# Reshaping a minibinder against major sperm protein

The target is major sperm protein isoform beta, from Rhabditida: MAQSVPPGDINTQPGSKIVFNAPYDDKHTYHIKITNAGGRRIGWAIKTTNMRRLGVDPPCGVLDPKESVLMAVSCDTFNAATEDLNNDRITIEWTNTPDGAAKQFRREWFQGDGMVRRKNLPIEYNL

The starting design is a helical minibinder of 65 residues: GVRAEMERQYRLLEGERDLPGFRERADRALARAREVIEEYRGDPDVVARFRQYHVYLEFMRDEAQ

Structure prediction before any mutation:
Amino acid sequence: MAQSVPPGDINTQPGSKIVFNAPYDDKHTYHIKITNAGGRRIGWAIKTTNMRRLGVDPPCGVLDPKESVLMAVSCDTFNAATEDLNNDRITIEWTNTPDGAAKQFRREWFQGDGMVRRKNLPIEYNL
Amino acid sequence: GVRAEMERQYRLLEGERDLPGFRERADRALARAREVIEEYRGDPDVVARFRQYHVYLEFMRDEAQ
Repeated sequence: MAQSVPPGDINTQPGSKIVFNAPYDDKHTYHIKITNAGGRRIGWAIKTTNMRRLGVDPPCGVLDPKESVLMAVSCDTFNAATEDLNNDRITIEWTNTPDGAAKQFRREWFQGDGMVRRKNLPIEYNL
Repeated sequence: GVRAEMERQYRLLEGERDLPGFRERADRALARAREVIEEYRGDPDVVARFRQYHVYLEFMRDEAQ
């Protein structure tokens, strides 16, 4: 078991995009279910295109095989008439954890020689 | 407020990541984010945003070489 293996798949629900609905005069929060569909423990982390508008909680974590997490995704108030609503997304990045590592997220796992996988979830803003 | 401070720091660091001293400035921003998380531990919205910010800063610092 000394060989490096690529990370397995994740599943997300929703699987293809995140949808927020007007009006945008109050904060909106929905949840995304992220499931480790692979056979190895993974560390995962979130990047967003808009740190001002898009919040995620938790922003990172560790998932054993078949384990799921509910991640809150929020959209702060904004003026939909004046802001650019195109090209927003959340990117989930994940990699295998080292053998024997404690179940605690370590950013260093993303610096090593192991493969990092990515899944984008575009944001759709209904007006 | 602290959210506006975060946004200003984020924009400055993103524009400066190829400049000398970037990693030190990123480390100071990371330390500041931890301070805000501790000071505002009774405000879950602030804590969640600064945890998110802290993760992003760590990736930015490490990508800068």

The binder's third helix lies across target strands bearing Ala45, Lys47 and Leu54 through Asp57, and reaches a target helix bearing Arg107, Phe110 and Gln111. Its first helix meets the target's loop residues Met51, Arg52 and Asp76.

All structures and binding outcomes here are predictions, with no affinity measurements behind them. Each round mutates the reference, the best design so far. Residues belong to the binder unless assigned to the target.

## The third helix

Round 1 combines Y53L, V55A, D62N and E63K. Tyr53 touches target Met51, Val55 meets target Pro59 and Cys60, and Asp62 and Glu63 pair with target Arg107 and Lys47. Predicted binding is sharply reduced, and no reliable placement emerges. Removing salt bridges while shrinking nonpolar side chains may be responsible, but the effects cannot be separated.

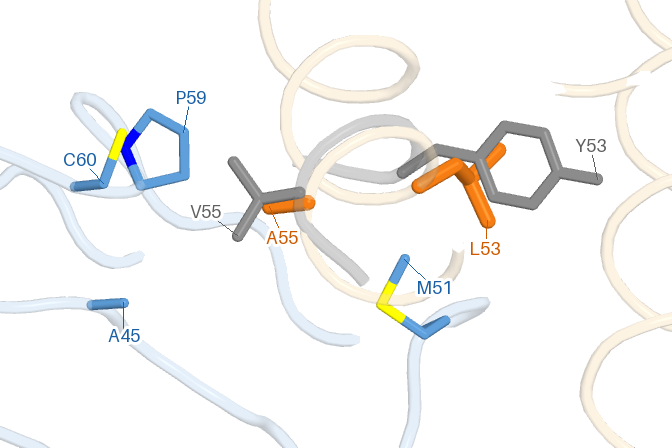
V55A and Y53L are overlaid on the reference pose near target Met51, Pro59 and Cys60, with old side chains gray, new ones orange and target residues blue. These views use one predicted model apiece and draw its polar contacts as dashes; some don't hold up in repeat predictions, and the text doesn't count them.

Round 2 tries D45P, A48S, R49H and R51M. Asp45, Ala48 and Arg51 meet target Lys27, Asp57 and Pro59, respectively, while Arg49 bonds to target Asp76 and loop backbone. The variant is a poorer predicted binder with an uncertain pose. Histidine may lack arginine's reach and charge, among other possible causes.

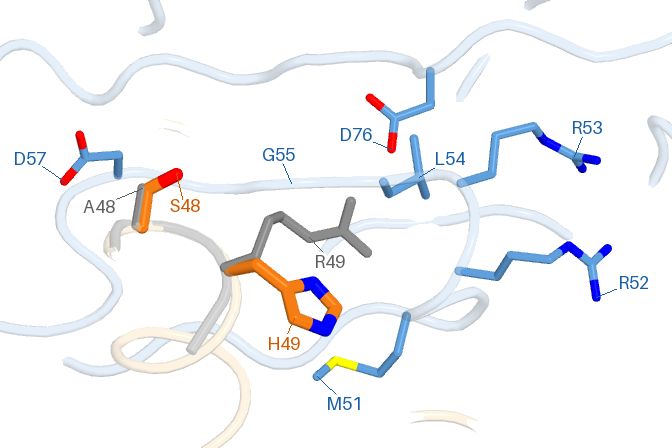
R49H and A48S are overlaid on the reference pose near target Met51, Asp57 and Asp76.

Round 3 makes E58L, where Glu58 rests against target Arg107. Predicted binding is improved, and this becomes the reference. Leu58 keeps that contact, and Phe59 now reaches target Phe105. Leucine probably suits the hydrocarbon stem of the arginine, with which glutamate forms no salt bridge in the starting model.

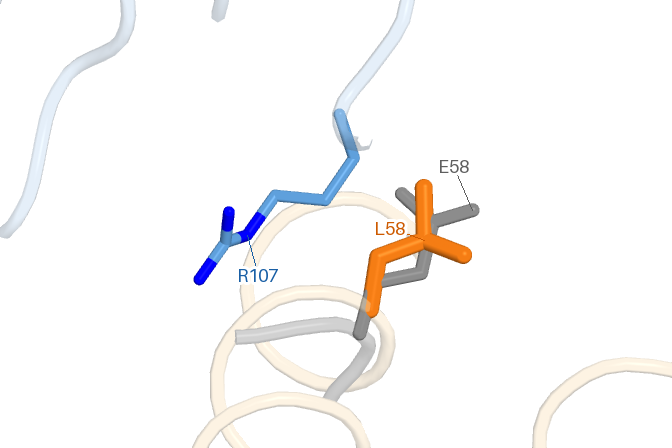
E58L is shown beside target Arg107.

## The target's loops

Round 4 introduces E7Y, D45E, A48N and R51Y. Glu7 and Ala48 touch target Arg52 and Asp57, while Asp45 and Arg51 only graze target Lys27 and Pro59. The calculation strongly disfavors the set and finds no dependable pose. Crowding at binder position 48 is one possibility.

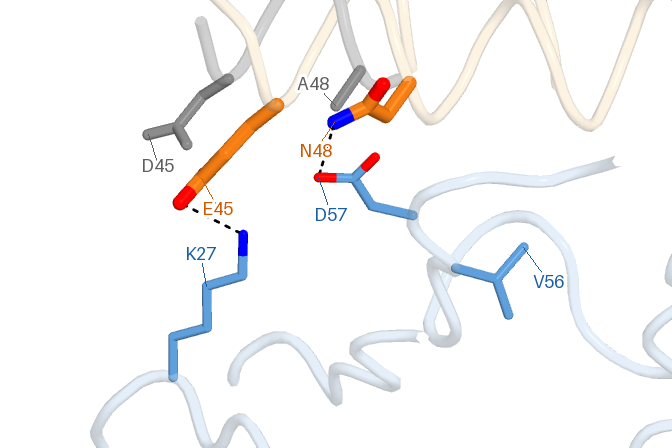
A48N and D45E appear with target Lys27, Val56 and Asp57.

Round 5 tests M6R, replacing a methionine that lies against target Met51. Predicted binding is reduced. Arg6 pairs with target Asp76, but Arg3 loses that partner and Glu7 leaves target Arg52. Although Tyr10 and Leu13 gain loop contacts, the mutation seems to give up nonpolar packing merely to exchange salt bridges.

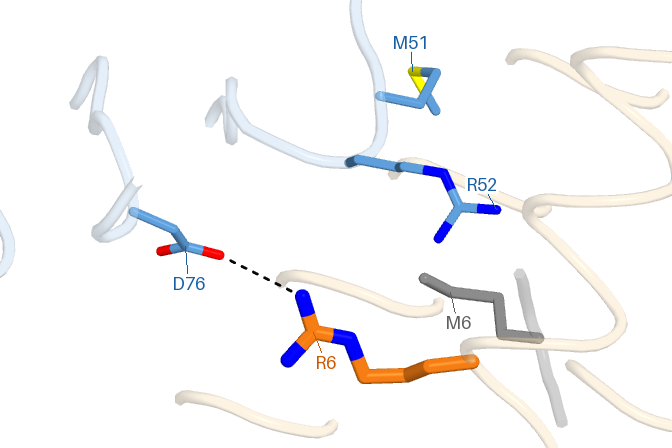
M6R appears with target Met51, Arg52 and Asp76.

## Around target Lys47 and Met51

Round 6 pairs F59Q with E63Y. Phe59 sits among target Ala45, Lys47, Phe105 and Phe110, and Glu63 pairs with that lysine. This is a much poorer predicted binder, lacking a settled pose. Losing aromatic packing and charge pairing together is a plausible cause.

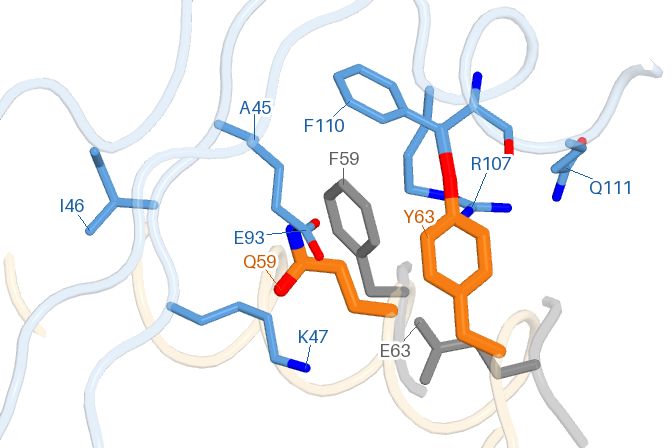
F59Q and E63Y are shown near target Ala45, Lys47 and Phe110.

Round 7 brings R3N, M6F, Y53V and Y56L. Arg3 pairs with target Asp76, and the other old residues surround target Met51. The calculation disfavors the variant. Asn3 and Val53 make no lasting contact, Phe6 only brushes the methionine, and Leu56 meets target Lys47 and Met51. New packing by Tyr10, Leu13 and Arg51 apparently cannot compensate.

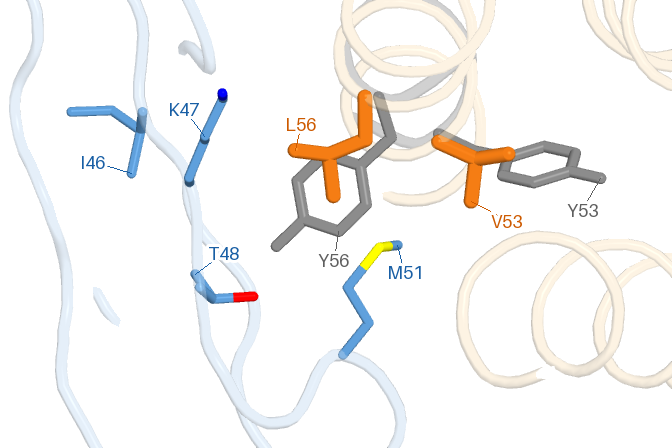
Y56L and Y53V appear with target Lys47, Thr48 and Met51.

Round 8 makes F59N alone, removing the ring that meets target Phe105 and Phe110. Predicted binding is greatly reduced, with no trustworthy pose. A short polar amide probably cannot cover this largely nonpolar patch.

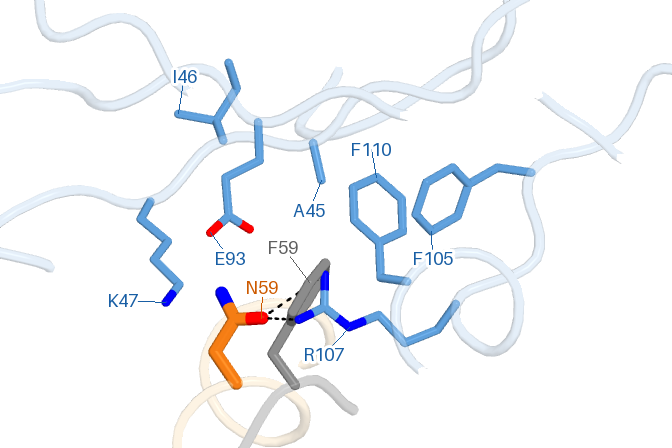
F59N is shown among target Ala45, Lys47, Phe105 and Phe110.

Round 9 combines R3A, A48S, R49K and F59L. Both arginines pair with target Asp76, Ala48 touches target Asp57, and Phe59 covers the aromatic patch. The result is strongly disfavored, and its computed placement is unreliable. Disturbing both ends of the interface may explain this.

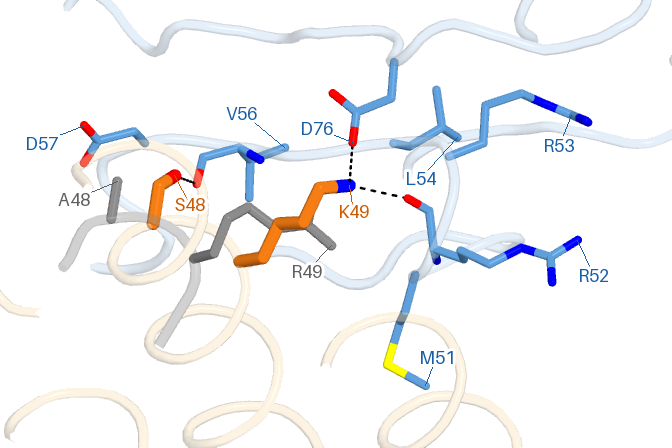
R49K and A48S appear with target Met51, Asp57 and Asp76.

Round 10 isolates F59L at the same patch. Predicted binding is reduced, though less than in round 9. Leu59 retains target Lys47 and Phe110 but misses target Ala45 and Phe105, and Arg49 sits near the like-charged target Lys27. Leucine fares better than asparagine, suggesting that both nonpolar character and the ring's breadth matter.

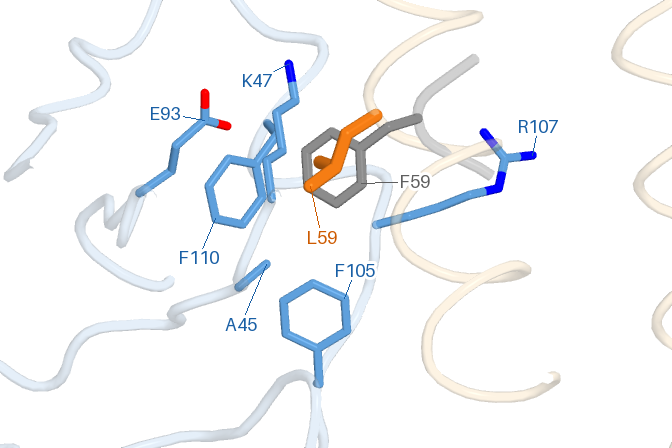
F59L is shown among target Ala45, Lys47, Phe105 and Phe110.

## The target's exposed backbone

Round 11 joins D45Q and Y56N. Asp45 skims target Lys27, and Tyr56 leans on target Met51. The variant is a better predicted binder, and both mutations carry forward. Gln45 has no stable partner, while Asn56 keeps the methionine contact and hydrogen-bonds to the side chain and backbone of target Thr48. Arg49 gains a bond to the backbone of target Leu54, and Arg51 pairs with target Asp57. These polar contacts may outweigh Phe59 slipping off target Phe105, though neither mutation is tested alone.

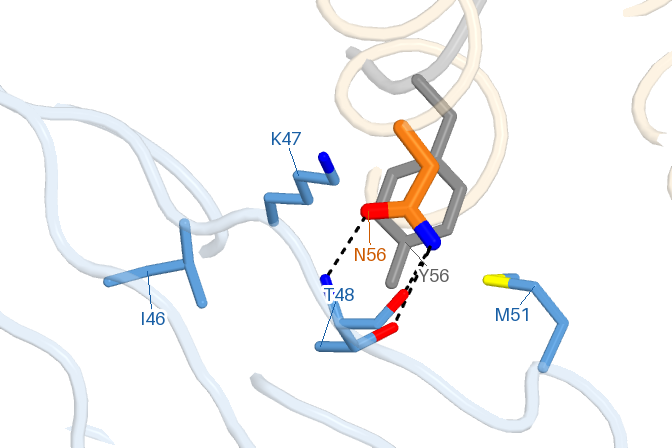
Y56N appears with target Ile46, Thr48 and Met51.

Round 12 tries R51F, Q52M, Y53E and V55I. Arg51 and Val55 touch target Pro59, Tyr53 touches target Met51, and Gln52 hydrogen-bonds to target Thr48 and the backbone of target Leu54 and Val56. Predicted binding is steeply reduced, leaving the pose undetermined. Lost polar bonds and a new charge beside the target methionine could both contribute.

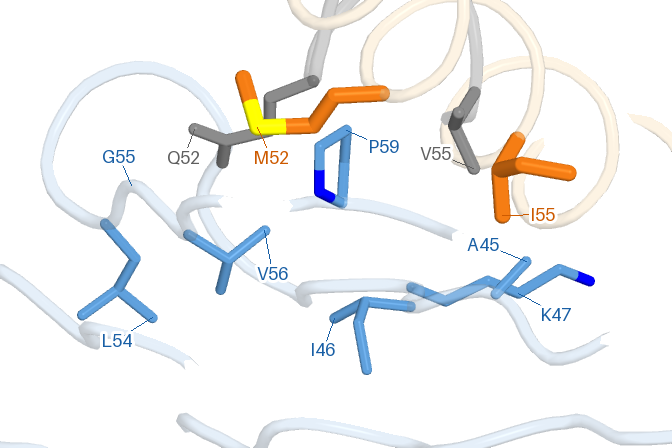
Q52M and V55I are shown near target Leu54, Val56 and Pro59.

Round 13 couples L13F with Q52M. Leu13 has no consistent target contact, whereas Gln52 makes the bonds just described. The calculation heavily disfavors the pair. Phe13 reaches target Met51 and Glu7 pairs with target Arg52, but Met52 packs without hydrogen bonds, and Arg3 and Met6 lose their partners. The losses appear to dominate.

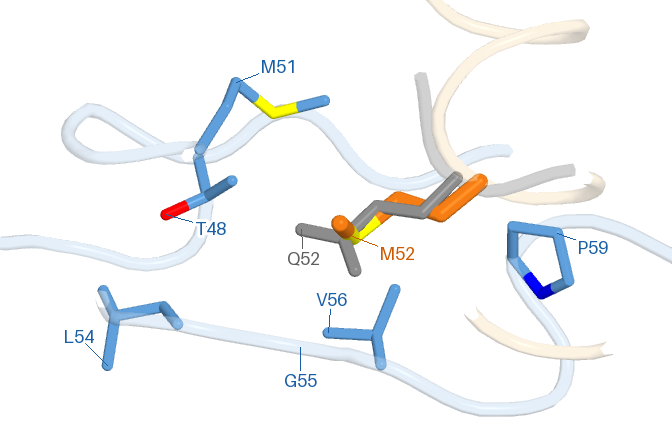
Q52M, made alongside L13F, appears with target Thr48, Met51 and Val56.

Round 14 makes Q52M by itself, removing the same hydrogen-bonding amide. This is a far poorer predicted binder. Met52 still lies on target Met51, Gly55 and Val56, but glutamine's bonds vanish, and Asn56 shifts from target Thr48 to the backbone of target Ile46. Met6 also disengages. In this setting, packing apparently cannot replace the polar network.

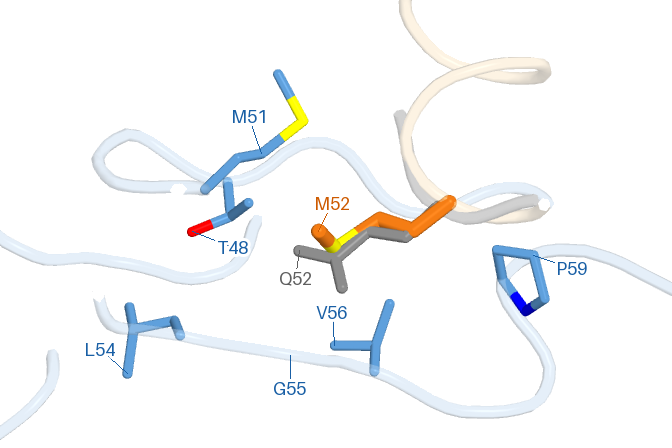
Q52M is shown with target Thr48, Leu54 and Val56.

Round 15 combines D27E, Q52M, N56Q and F59W. Asp27 has no regular target partner, Gln52 and Asn56 bond to target Thr48, and Phe59 spans a surface including target Ala45, Lys47 and Arg107. Predicted binding is much reduced. Gln56 bonds to the backbone of target Ile46 and Thr48, but Met52 only packs and Trp59 retains just target Lys47. The larger ring may fit badly, adding to the cost of Q52M.

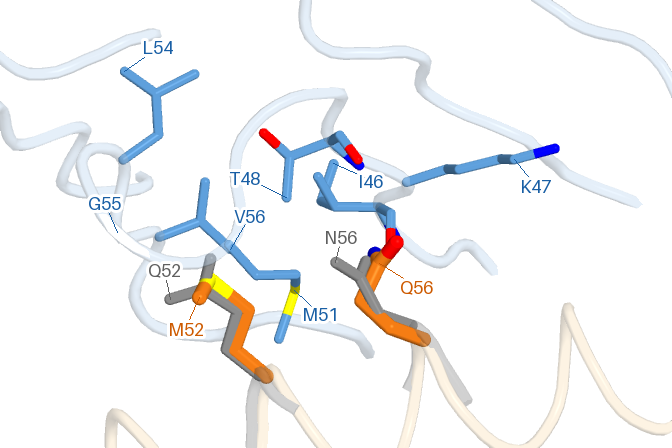
Q52M and N56Q appear with target Ile46, Thr48, Met51 and Val56.

## The first and third helices

Round 16 introduces M6R, Y10S, L13F and Q52M. Met6 and Tyr10 touch target Met51, Leu13 lacks a steady partner, and Gln52 bonds to the target backbone. The calculation favors this variant, which becomes the reference. Arg6 pairs with target Asp76 in place of Arg3, and Phe13 and Met52 lie against target Met51. Ser10 touches target Arg52, which now forms salt bridges with Glu7 and Glu14.

M6R and Q52M are each disfavored alone, so their effects evidently depend on their neighbors. Only M6R and Y10S separate this design from round 13. Perhaps the small serine lets the first helix settle around the target loop, although Y10S is never isolated.

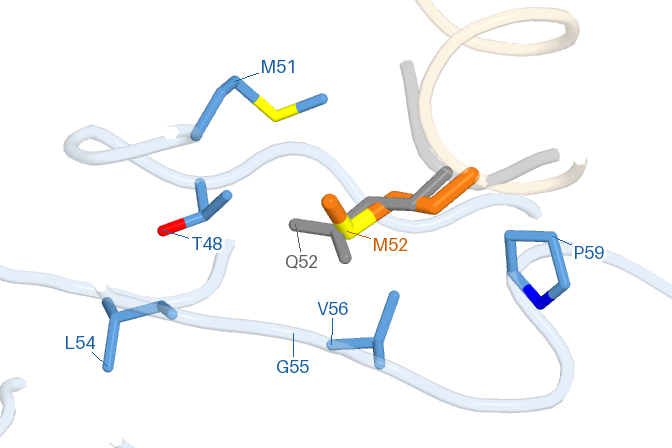
Q52M is shown near target Met51, Gly55 and Val56.

Round 17 tests E7R, S10T, F59M and E63W. Glu7 and Ser10 meet target Arg52, Phe59 covers the aromatic patch, and Glu63 pairs with target Lys47. Predicted binding is severely reduced, with no convincing pose. Likely contributors are the missing phenyl ring and the loss of acids facing positive target residues.

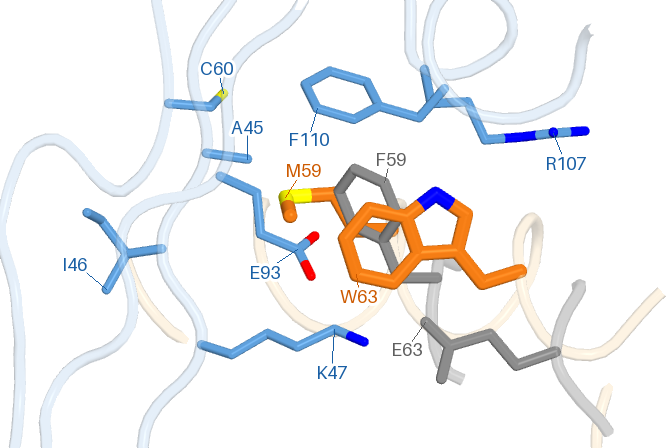
F59M and E63W appear with target Lys47, Arg107 and Phe110.

Round 18 makes R49G, where Arg49 pairs with target Asp76 and bonds to the backbone of target Met51 and Leu54. The calculation strongly disfavors it and cannot place the binder securely. Glycine removes those side-chain bonds and may also loosen the helix.

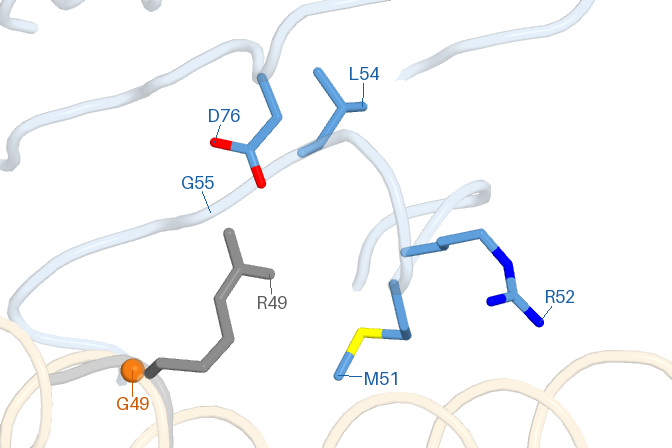
R49G is overlaid on the reference pose near target Met51, Leu54 and Asp76.

Round 19 applies R6S, S10F, F59V and R61L. Arg6 pairs with target Asp76, Ser10 touches target Arg52, Phe59 occupies the aromatic patch, and Arg61 lies near the similarly charged target Arg107. The variant is a much poorer predicted binder with no clear pose. Any relief of repulsion is probably outweighed by lost contacts or crowding at binder position 10.

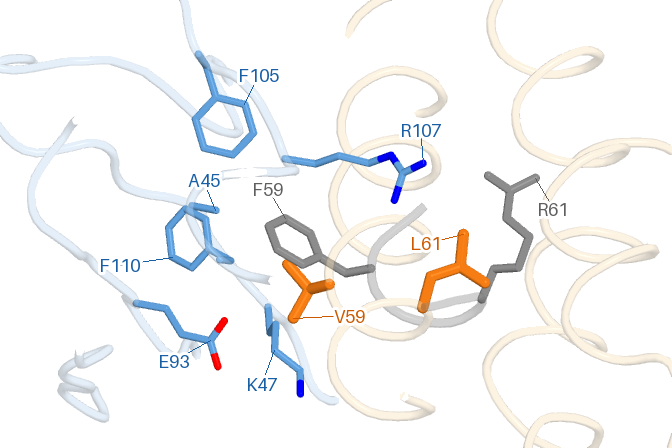
F59V and R61L are shown near target Phe105, Arg107 and Phe110.

## The whole interface

The best design comes from round 16 and is a far better predicted binder than the start. It carries M6R, Y10S, L13F, D45Q, Q52M, Y56N and E58L.

Its sequence is: GVRAERERQSRLFEGERDLPGFRERADRALARAREVIEEYRGDPQVVARFRMYHVNLLFMRDEAQ

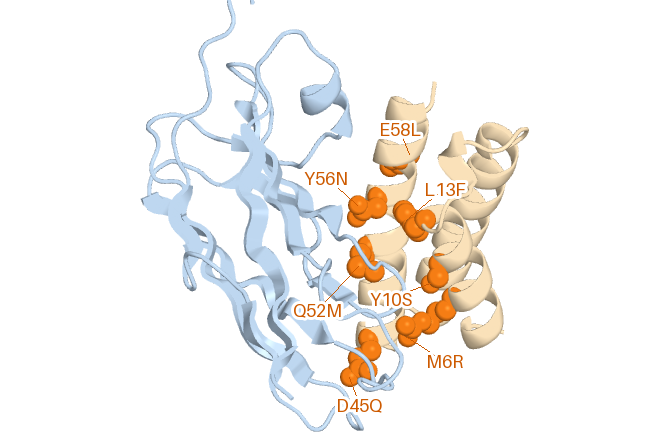
The final complex shows the target in pale blue and the binder in pale orange, with side chains that differ from the start as orange spheres.

The predictions favor two anchors on the binder's third helix: Arg49, reaching target Asp76 and nearby backbone, and Phe59, covering the patch around target Ala45 and Phe110. They also favor nonpolar Leu58 against target Arg107 and, on less direct evidence, a short hydrogen-bonding side chain at binder position 56.

At the target loop, the favored arrangement surrounds target Met51 with Phe13, Met52 and Tyr53, offers Glu7, Glu14 and a small Ser10 to target Arg52, and pairs Arg6 with target Asp76. Asp62 and Glu63 complement target Arg107 and Lys47, though neither is tested alone.

The calculations argue against stripping the side chain from Arg49, putting a smaller or polar residue in place of Phe59, and giving up the hydrogen bonds of Gln52 without the accompanying changes in the first helix.